A binder for the MerR family transcriptional regulator of Ligilactobacillus agilis faced a mixed chemical problem. The site lay across helices that exposed leucines and isoleucines among acidic and basic side chains, so covering the greasy surface also meant living next to charges.

The target sequence was: MIAEEKYYRIGEVAKLYNLTTPTIRFYEEIGLFPNLKRSAGSLRMFSAEELACIEDVECLKKTGMPLKDIADYIKWKQAGDSNLLQRLELIIKRAQTSDFNQGSSPLN

The starting design, an 87-residue minibinder, was: PEELSEEERRERKRIRRFLFREIMALFEKILRKIKTPEDRAEALAELIEKHPELRPYEKYLEELAKAPPEDLAKRRKEIVRKYNEEQ

Predicted structure:
């Protein structure tokens, strides 16, 4: 019996998240999809694992994090337990941004 | 005064939950590198002093720092679940 896991092509992924295929290829280049499978014709096969990674990156983008910082965060994450404080600093700065900062309202 | 739409509130909640989850996961990894409870408490105090942005999360970070090393992952997940319910 062939594996029953649902796979998506890059175009389907782009449509699901309102992204372009060049953007998804850039995510692959920076290491977001370490376990990405390929079909016999070298077509990318995105599983639920890859979709979850995209969702995390999209959250970072919505915080206003520059793509360079996102790339650094992903590369550091691929290096295991390295750069933990640097990764933490990137995340906590997004928690303070005006787009998502609840503590600076007059109601505080 | 500007009022947020229902969609904007949901998105902000999703992003707050994401950011908190990441902070707690990274802090857990940091805690695993610190051997004594006293050094963990000192490291947290220094972290908050350097990064006042963490002050809203201080009670959660303290709660995790007090957990025994063997319980860190379980305690982190409980804390994240509690935070998500409060948001």
């Amino acid at each position: 019996m062939i594996a029953e896991e649902k796979y998506y092509r890059i175009g389907e992924v782009a449509k699901l998240y309102n992204l372009t295929t060049p953007t998804i290829r850039f995510y692959e280049e920076i290491g977001l999809f370490p376990n990405l499978k390929r079909s016999a014709g070298s077509l990318r096969m995105f599983s639920a694992e890859e979709l979850a990674c995209i969702e995390d990156v999209e959250c970072l983008k919505k915080t206003g994090m520059p793509l360079k910082d996102i790339a650094d965060y992903i590369k550091w994450k691929q290096a295991g337990d390295s750069n933990l404080l640097q990764r933490l600093e990137l995340i906590i700065k997004r928690a303070q941004t005006s787009d998502f900062n609840q503590g600076s309202s007059p109601l505080n | 005064p500007e009022e947020l739409s229902e969609e904007e509130r949901r998105e902000r909640k999703r992003i707050r939950r994401f950011l908190f989850r990441e902070i707690m996961a990274l802090f857990e990894k940091i805690l695993r590198k610190i051997k004594t409870p006293e050094d963990r408490a000192e490291a947290l105090a220094e972290l908050i002093e350097k990064h006042p942005e963490l002050r809203p999360y201080e009670k959660y970070l303290e709660e995790l720092a007090k957990a025994p090393p063997e319980d860190l992952a379980k305690r982190r997940k409980e804390i994240v679940r509690k935070y998500n319910e409060e948001q």

All structures and outcomes here were computed, and none was confirmed by experiment. The binder laid its first helix along the site, with support from its second and third helices and the loop between them. Each trial made one change to the current lead, meaning the best design up to that point.

Trial 1 made the I30F variant, which was predicted to bind the target worse and was dropped. On the binder's first helix, I30 had rested against target L84, whereas the phenylalanine met target L85 instead. Both side chains are hydrophobic, so the likely problem was shape, with the broad ring fitting poorly where the isoleucine had sat.

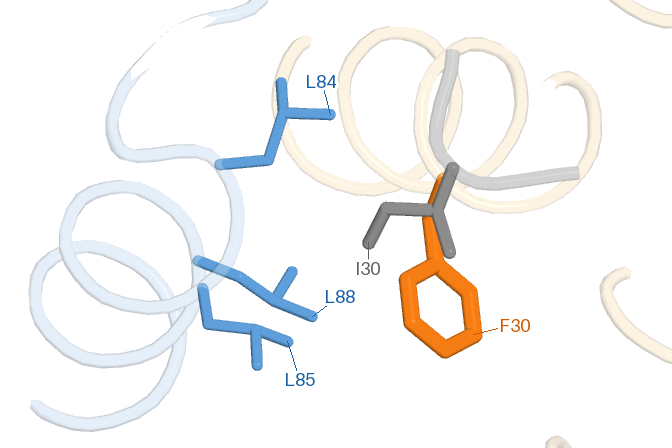
I30F is shown with the old side chain in gray, the new one in orange, and target L84, L85 and L88 in blue. Only one of the repeated predictions is pictured each time, with dashes for its possible hydrogen bonds; the text follows the consensus of the predictions, so the two can differ.

In trial 2, the predicted outcome of L26I was a more stable complex, and this variant became the current lead. The first-helix leucine had touched target R87 and L88, and isoleucine kept both while adding L84. Elsewhere, target I91 traded binder I23 for L19, binder R16 reached target F100, and binder K29 drew near the like charge of target R87. Moving the side chain's branch point probably improved the fit without adding bulk.

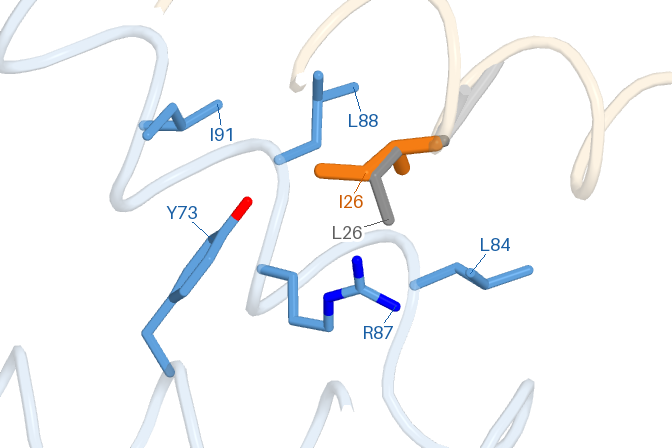
L26I is shown with target Y73, L84, R87, L88 and I91.

After R12H in trial 3, the binder was expected to hold the target about as tightly as the current lead, which stayed in place. In that lead, R12 of the first helix formed a salt bridge with target D99 and a hydrogen bond to its backbone. Histidine gave up both and leaned on target F100, a contact that may have offset the loss.

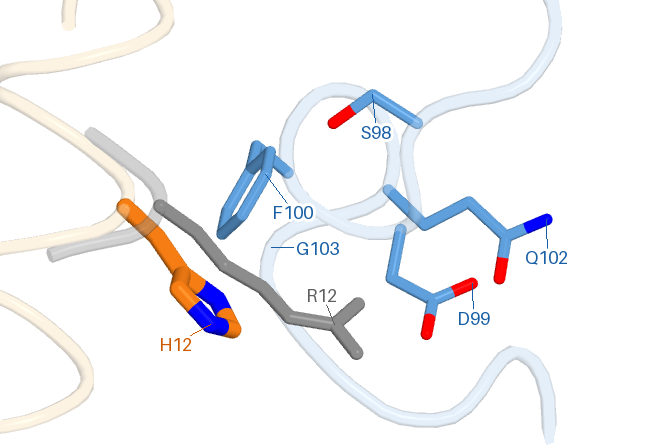
R12H is shown near target S98, D99 and F100.

Trial 4 tested R12K, which the prediction placed level with the current lead, so it was not adopted. Lysine preserved the salt bridge to target D99 and lay against D99 and F100, but lacked the backbone hydrogen bond. Together with the histidine result, this suggested that arginine's particular bonds were replaceable.

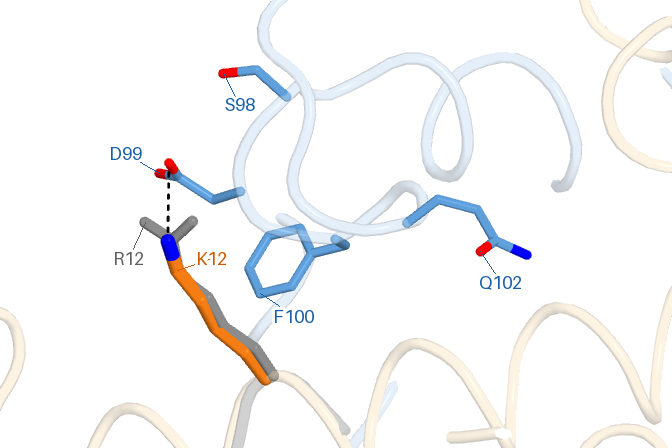
R12K is shown near target D99, F100 and Q102.

Engineered into the current lead in trial 5, L19N loosened predicted binding and was discarded. From the middle of the first helix, L19 had nestled among target T63, I91, R94 and A95. Asparagine retained only I91 and A95, and binder I15 and R16 both lost target F100. A polar amide is costly to bury without hydrogen-bond partners, which probably compounded the poorer packing.

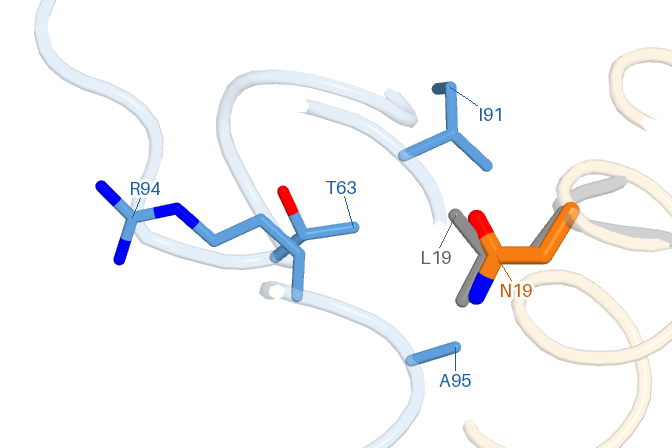
L19N is shown among target T63, I91, R94 and A95.

The I30Q variant of trial 6 was modelled as a weaker binder and was set aside. Glutamine still touched target L84, but binder L19 lost target T63 and R94, and binder I23 slid from target I92 to I91. With both an aromatic and a polar replacement faring worse, position 30 appeared to prefer a compact aliphatic side chain.

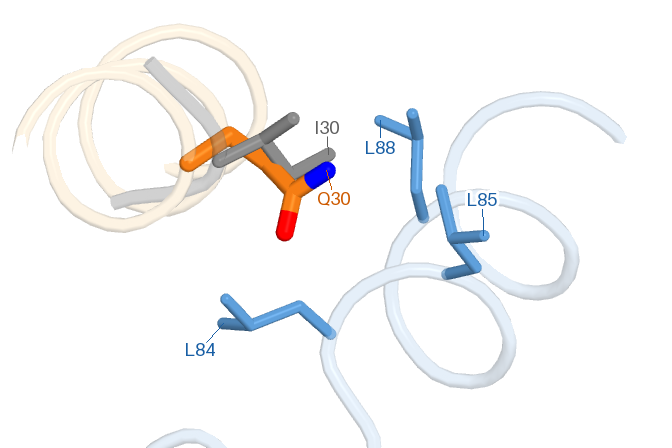
I30Q is shown beside target L84, L85 and L88.

In trial 7, I23L left the computed stability of the complex unchanged, and the lead kept its isoleucine. This first-helix residue had contacted target L88 and I92, while leucine met I91. Target L88 also exchanged binder L47 for F27, so the hydrophobic contacts seemed to redistribute without net benefit.

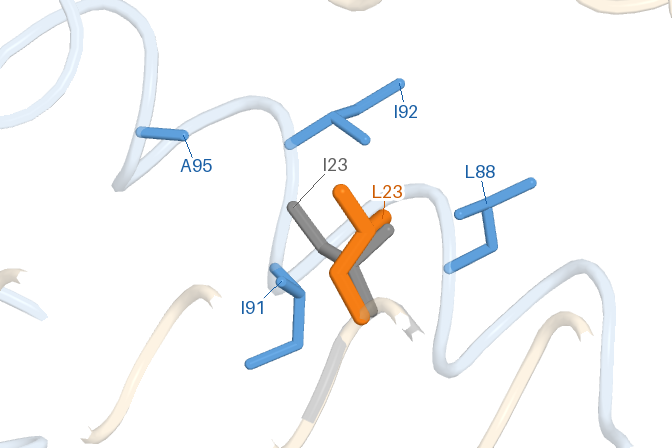
I23L is shown with target L88, I91, I92 and A95.

With E2D in trial 8, the predicted grip on the target matched that of the current lead, and the change was not kept. Neither acidic residue made a lasting target contact from this loop at the binder's N terminus, so shortening the side chain had little to affect.

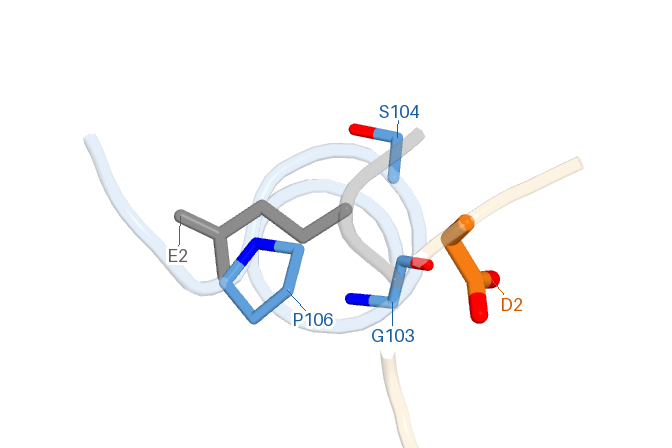
E2D is shown with target G103, S104 and P106.

Trial 9 introduced R21L, which was computed to be on a par with the current lead and was not carried forward. On the first helix, R21 had formed a salt bridge with target D56, and leucine found no stable partner. The bridge apparently contributed little, as often happens when water competes for both charges.

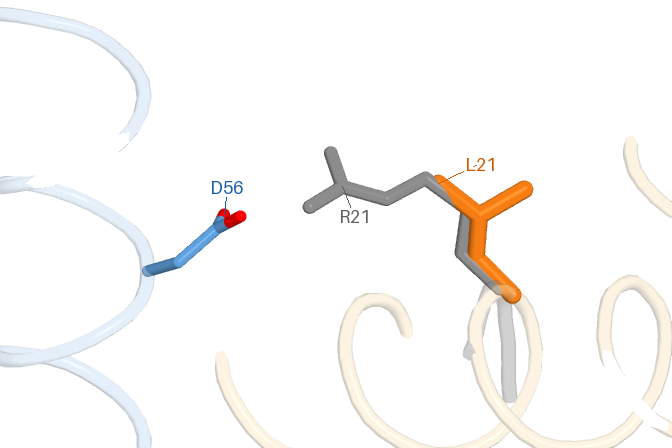
R21L is shown with target D56.

Built into the current lead in trial 10, R16L preserved predicted binding without displacing that lead. Arginine and leucine each lay against target F100 from this first-helix position. The contact plausibly relied on the hydrocarbon that both side chains offer, with little need for a charge.

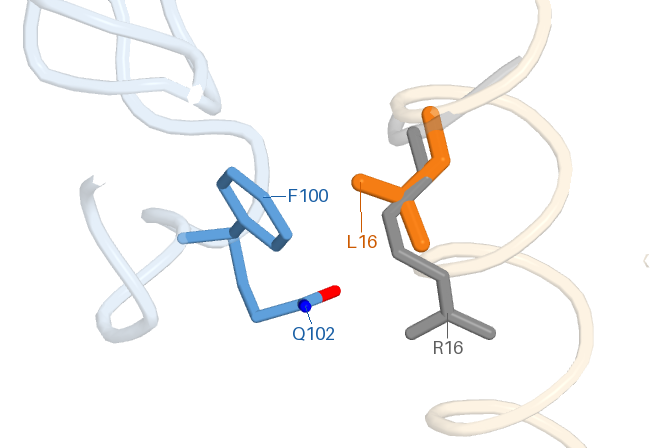
R16L is shown near target F100 and Q102.

The Q87L variant in trial 11 brought no predicted gain or loss and was left behind. The binder's C-terminal residue had no persistent target contact in either form, so the added hydrophobicity had nothing to cover. Binder K29 moved away from target R87, with no evident benefit.

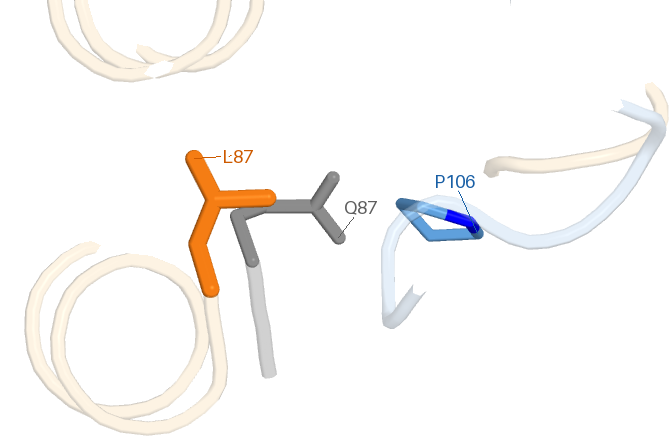
Q87L is shown with target P106.

In trial 12, I15R destabilized the modelled complex and was rejected. On the first helix, I15 had touched target K62 and F100, whereas arginine lay against K62 and T63. Binder I23 also gained target I91, and binder K29 left target R87. Placing a positive charge against the target's lysine, where a hydrocarbon had been, was a plausible cause of the decline.

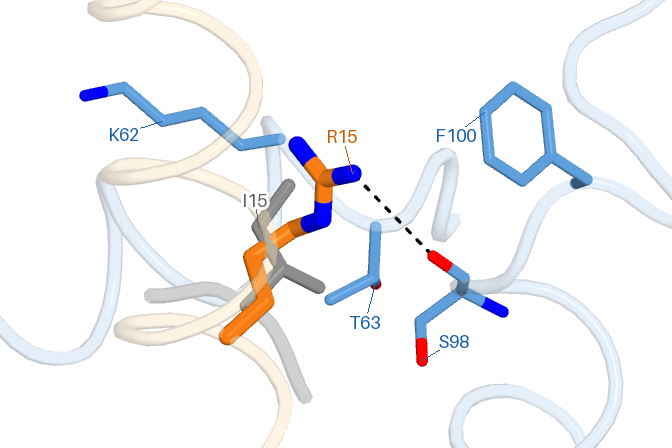
I15R is shown with target K62, T63, S98 and F100.

After K29Y in trial 13, the binder was predicted to hold on about as firmly as the current lead, which was retained. From the first helix, K29 had bridged to target D81 and touched L84, while sitting near the positive R87. Tyrosine rested on D81 and L84, removing an attraction and a repulsion that may have roughly cancelled.

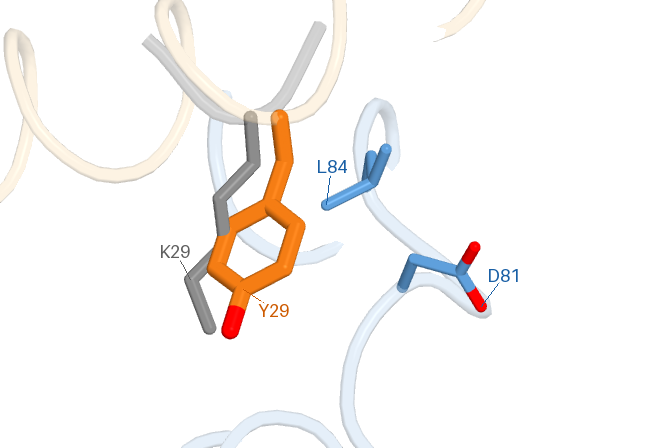
K29Y is shown beside target D81 and L84.

Trial 14 tested I15V, whose predicted binding came out level with the current lead, so isoleucine stayed. The smaller valine kept target K62 but lost F100, and binder K29 again parted from target R87. Reaching F100 therefore seemed unnecessary at position 15.

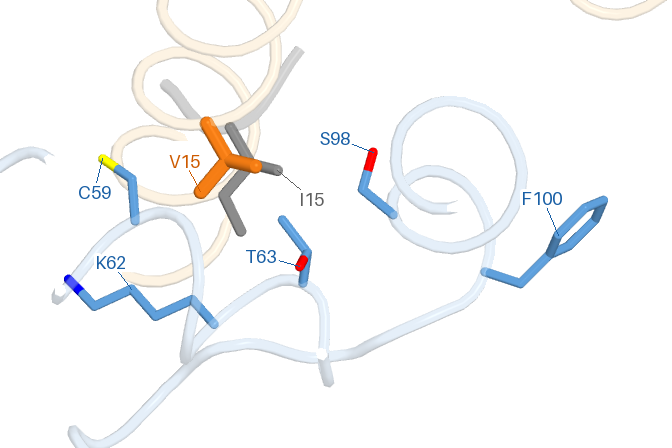
I15V is shown with target C59, K62, T63 and F100.

Introduced in trial 15, H51F maintained the expected affinity and was not taken up. In the loop between the binder's second and third helices, either ring contacted target E89 and I92. Binder L54 gained target L88, while binder R16 lost target F100 and binder K29 moved off target R87. The two rings seemed to cover this patch comparably despite their different polarity.

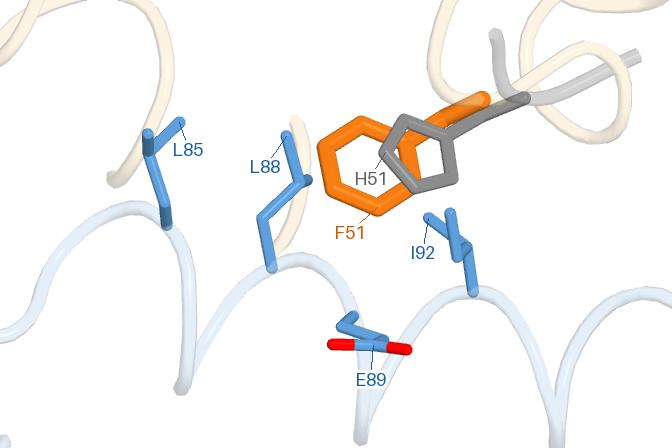
H51F is shown with target L85, L88, E89 and I92.

The E53K variant of trial 16 was predicted to bind neither better nor worse, and the lead stood. On the third helix, E53 had touched target I92 and Q96, and lysine kept only I92. Binder R16 and I23 lost target F100 and I92, respectively, while binder R14 drew away from the like-charged target K62. Neither residue at position 53 formed a salt bridge to the target, which may explain why reversing the charge was tolerated.

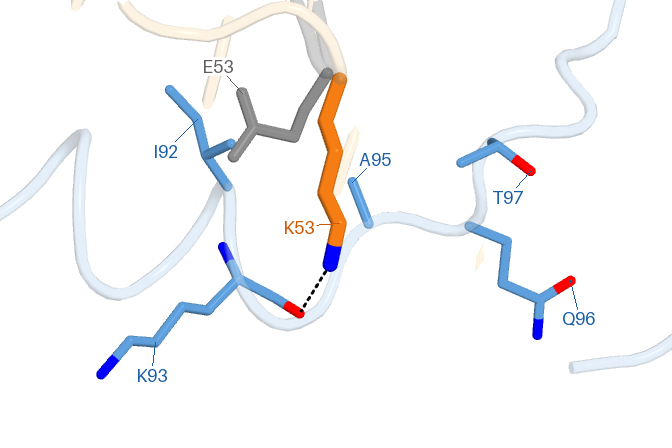
E53K is shown near target I92, K93 and Q96.

In trial 17, I15L stabilized the predicted complex and was carried forward. Leucine kept target K62 and exchanged F100 for C59. Binder R16 lost target F100, the bridge from binder R21 to target D56 disappeared, and binder K29 no longer sat near target R87. Arginine, valine and leucine had all given up F100, but only leucine reached C59, suggesting that its nonpolar, forked tip suited that spot.

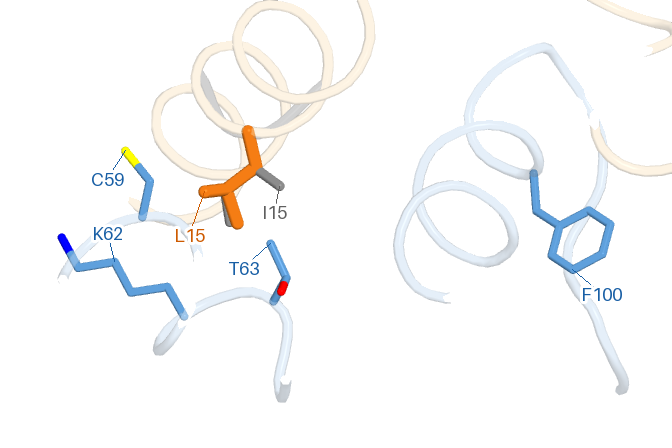
I15L is shown with target C59, K62, T63 and F100.

The best design overall combined L26I and I15L. It was predicted to bind far better than the starting design, and its interface was modelled with confidence.

Its sequence was: PEELSEEERRERKRLRRFLFREIMAIFEKILRKIKTPEDRAEALAELIEKHPELRPYEKYLEELAKAPPEDLAKRRKEIVRKYNEEQ

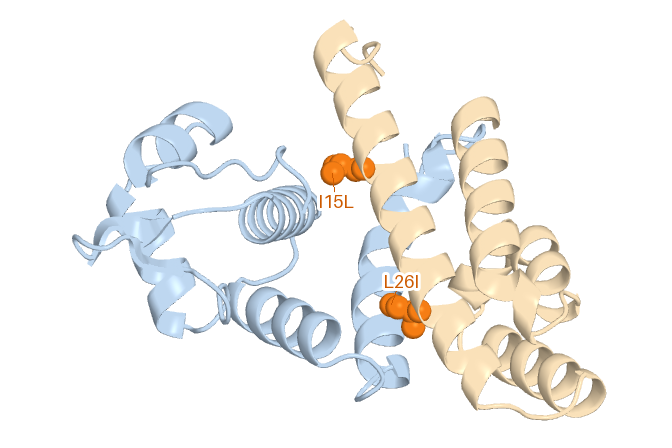
The whole final complex is shown with the target in pale blue, the binder in pale orange, and the changed side chains L15 and I26 as orange spheres.

For this target, the predictions favored a stripe of well-fitted aliphatic side chains along the binder's first helix. That meant leucine at 15 against target C59 and K62, leucine at 19 among target T63, I91, R94 and A95, isoleucine at 26 against target Y73, L84, R87 and L88, and isoleucine at 30 on target L84. Binder F18 covered target D56, C59 and L60, and binder E22 made a hydrogen bond to target Y73 and a salt bridge to K77, although neither position was varied.

Binder positions 12, 16, 21, 23, 29, 51 and 53 accepted the replacements tried without predicted gain, as did the chain ends, and several salt bridges appeared dispensable. The predictions argued against a positive charge at 15, a polar amide at 19 or 30, and a bulky ring at 30. They favored keeping that stripe nonpolar and adjusting its branching one position at a time.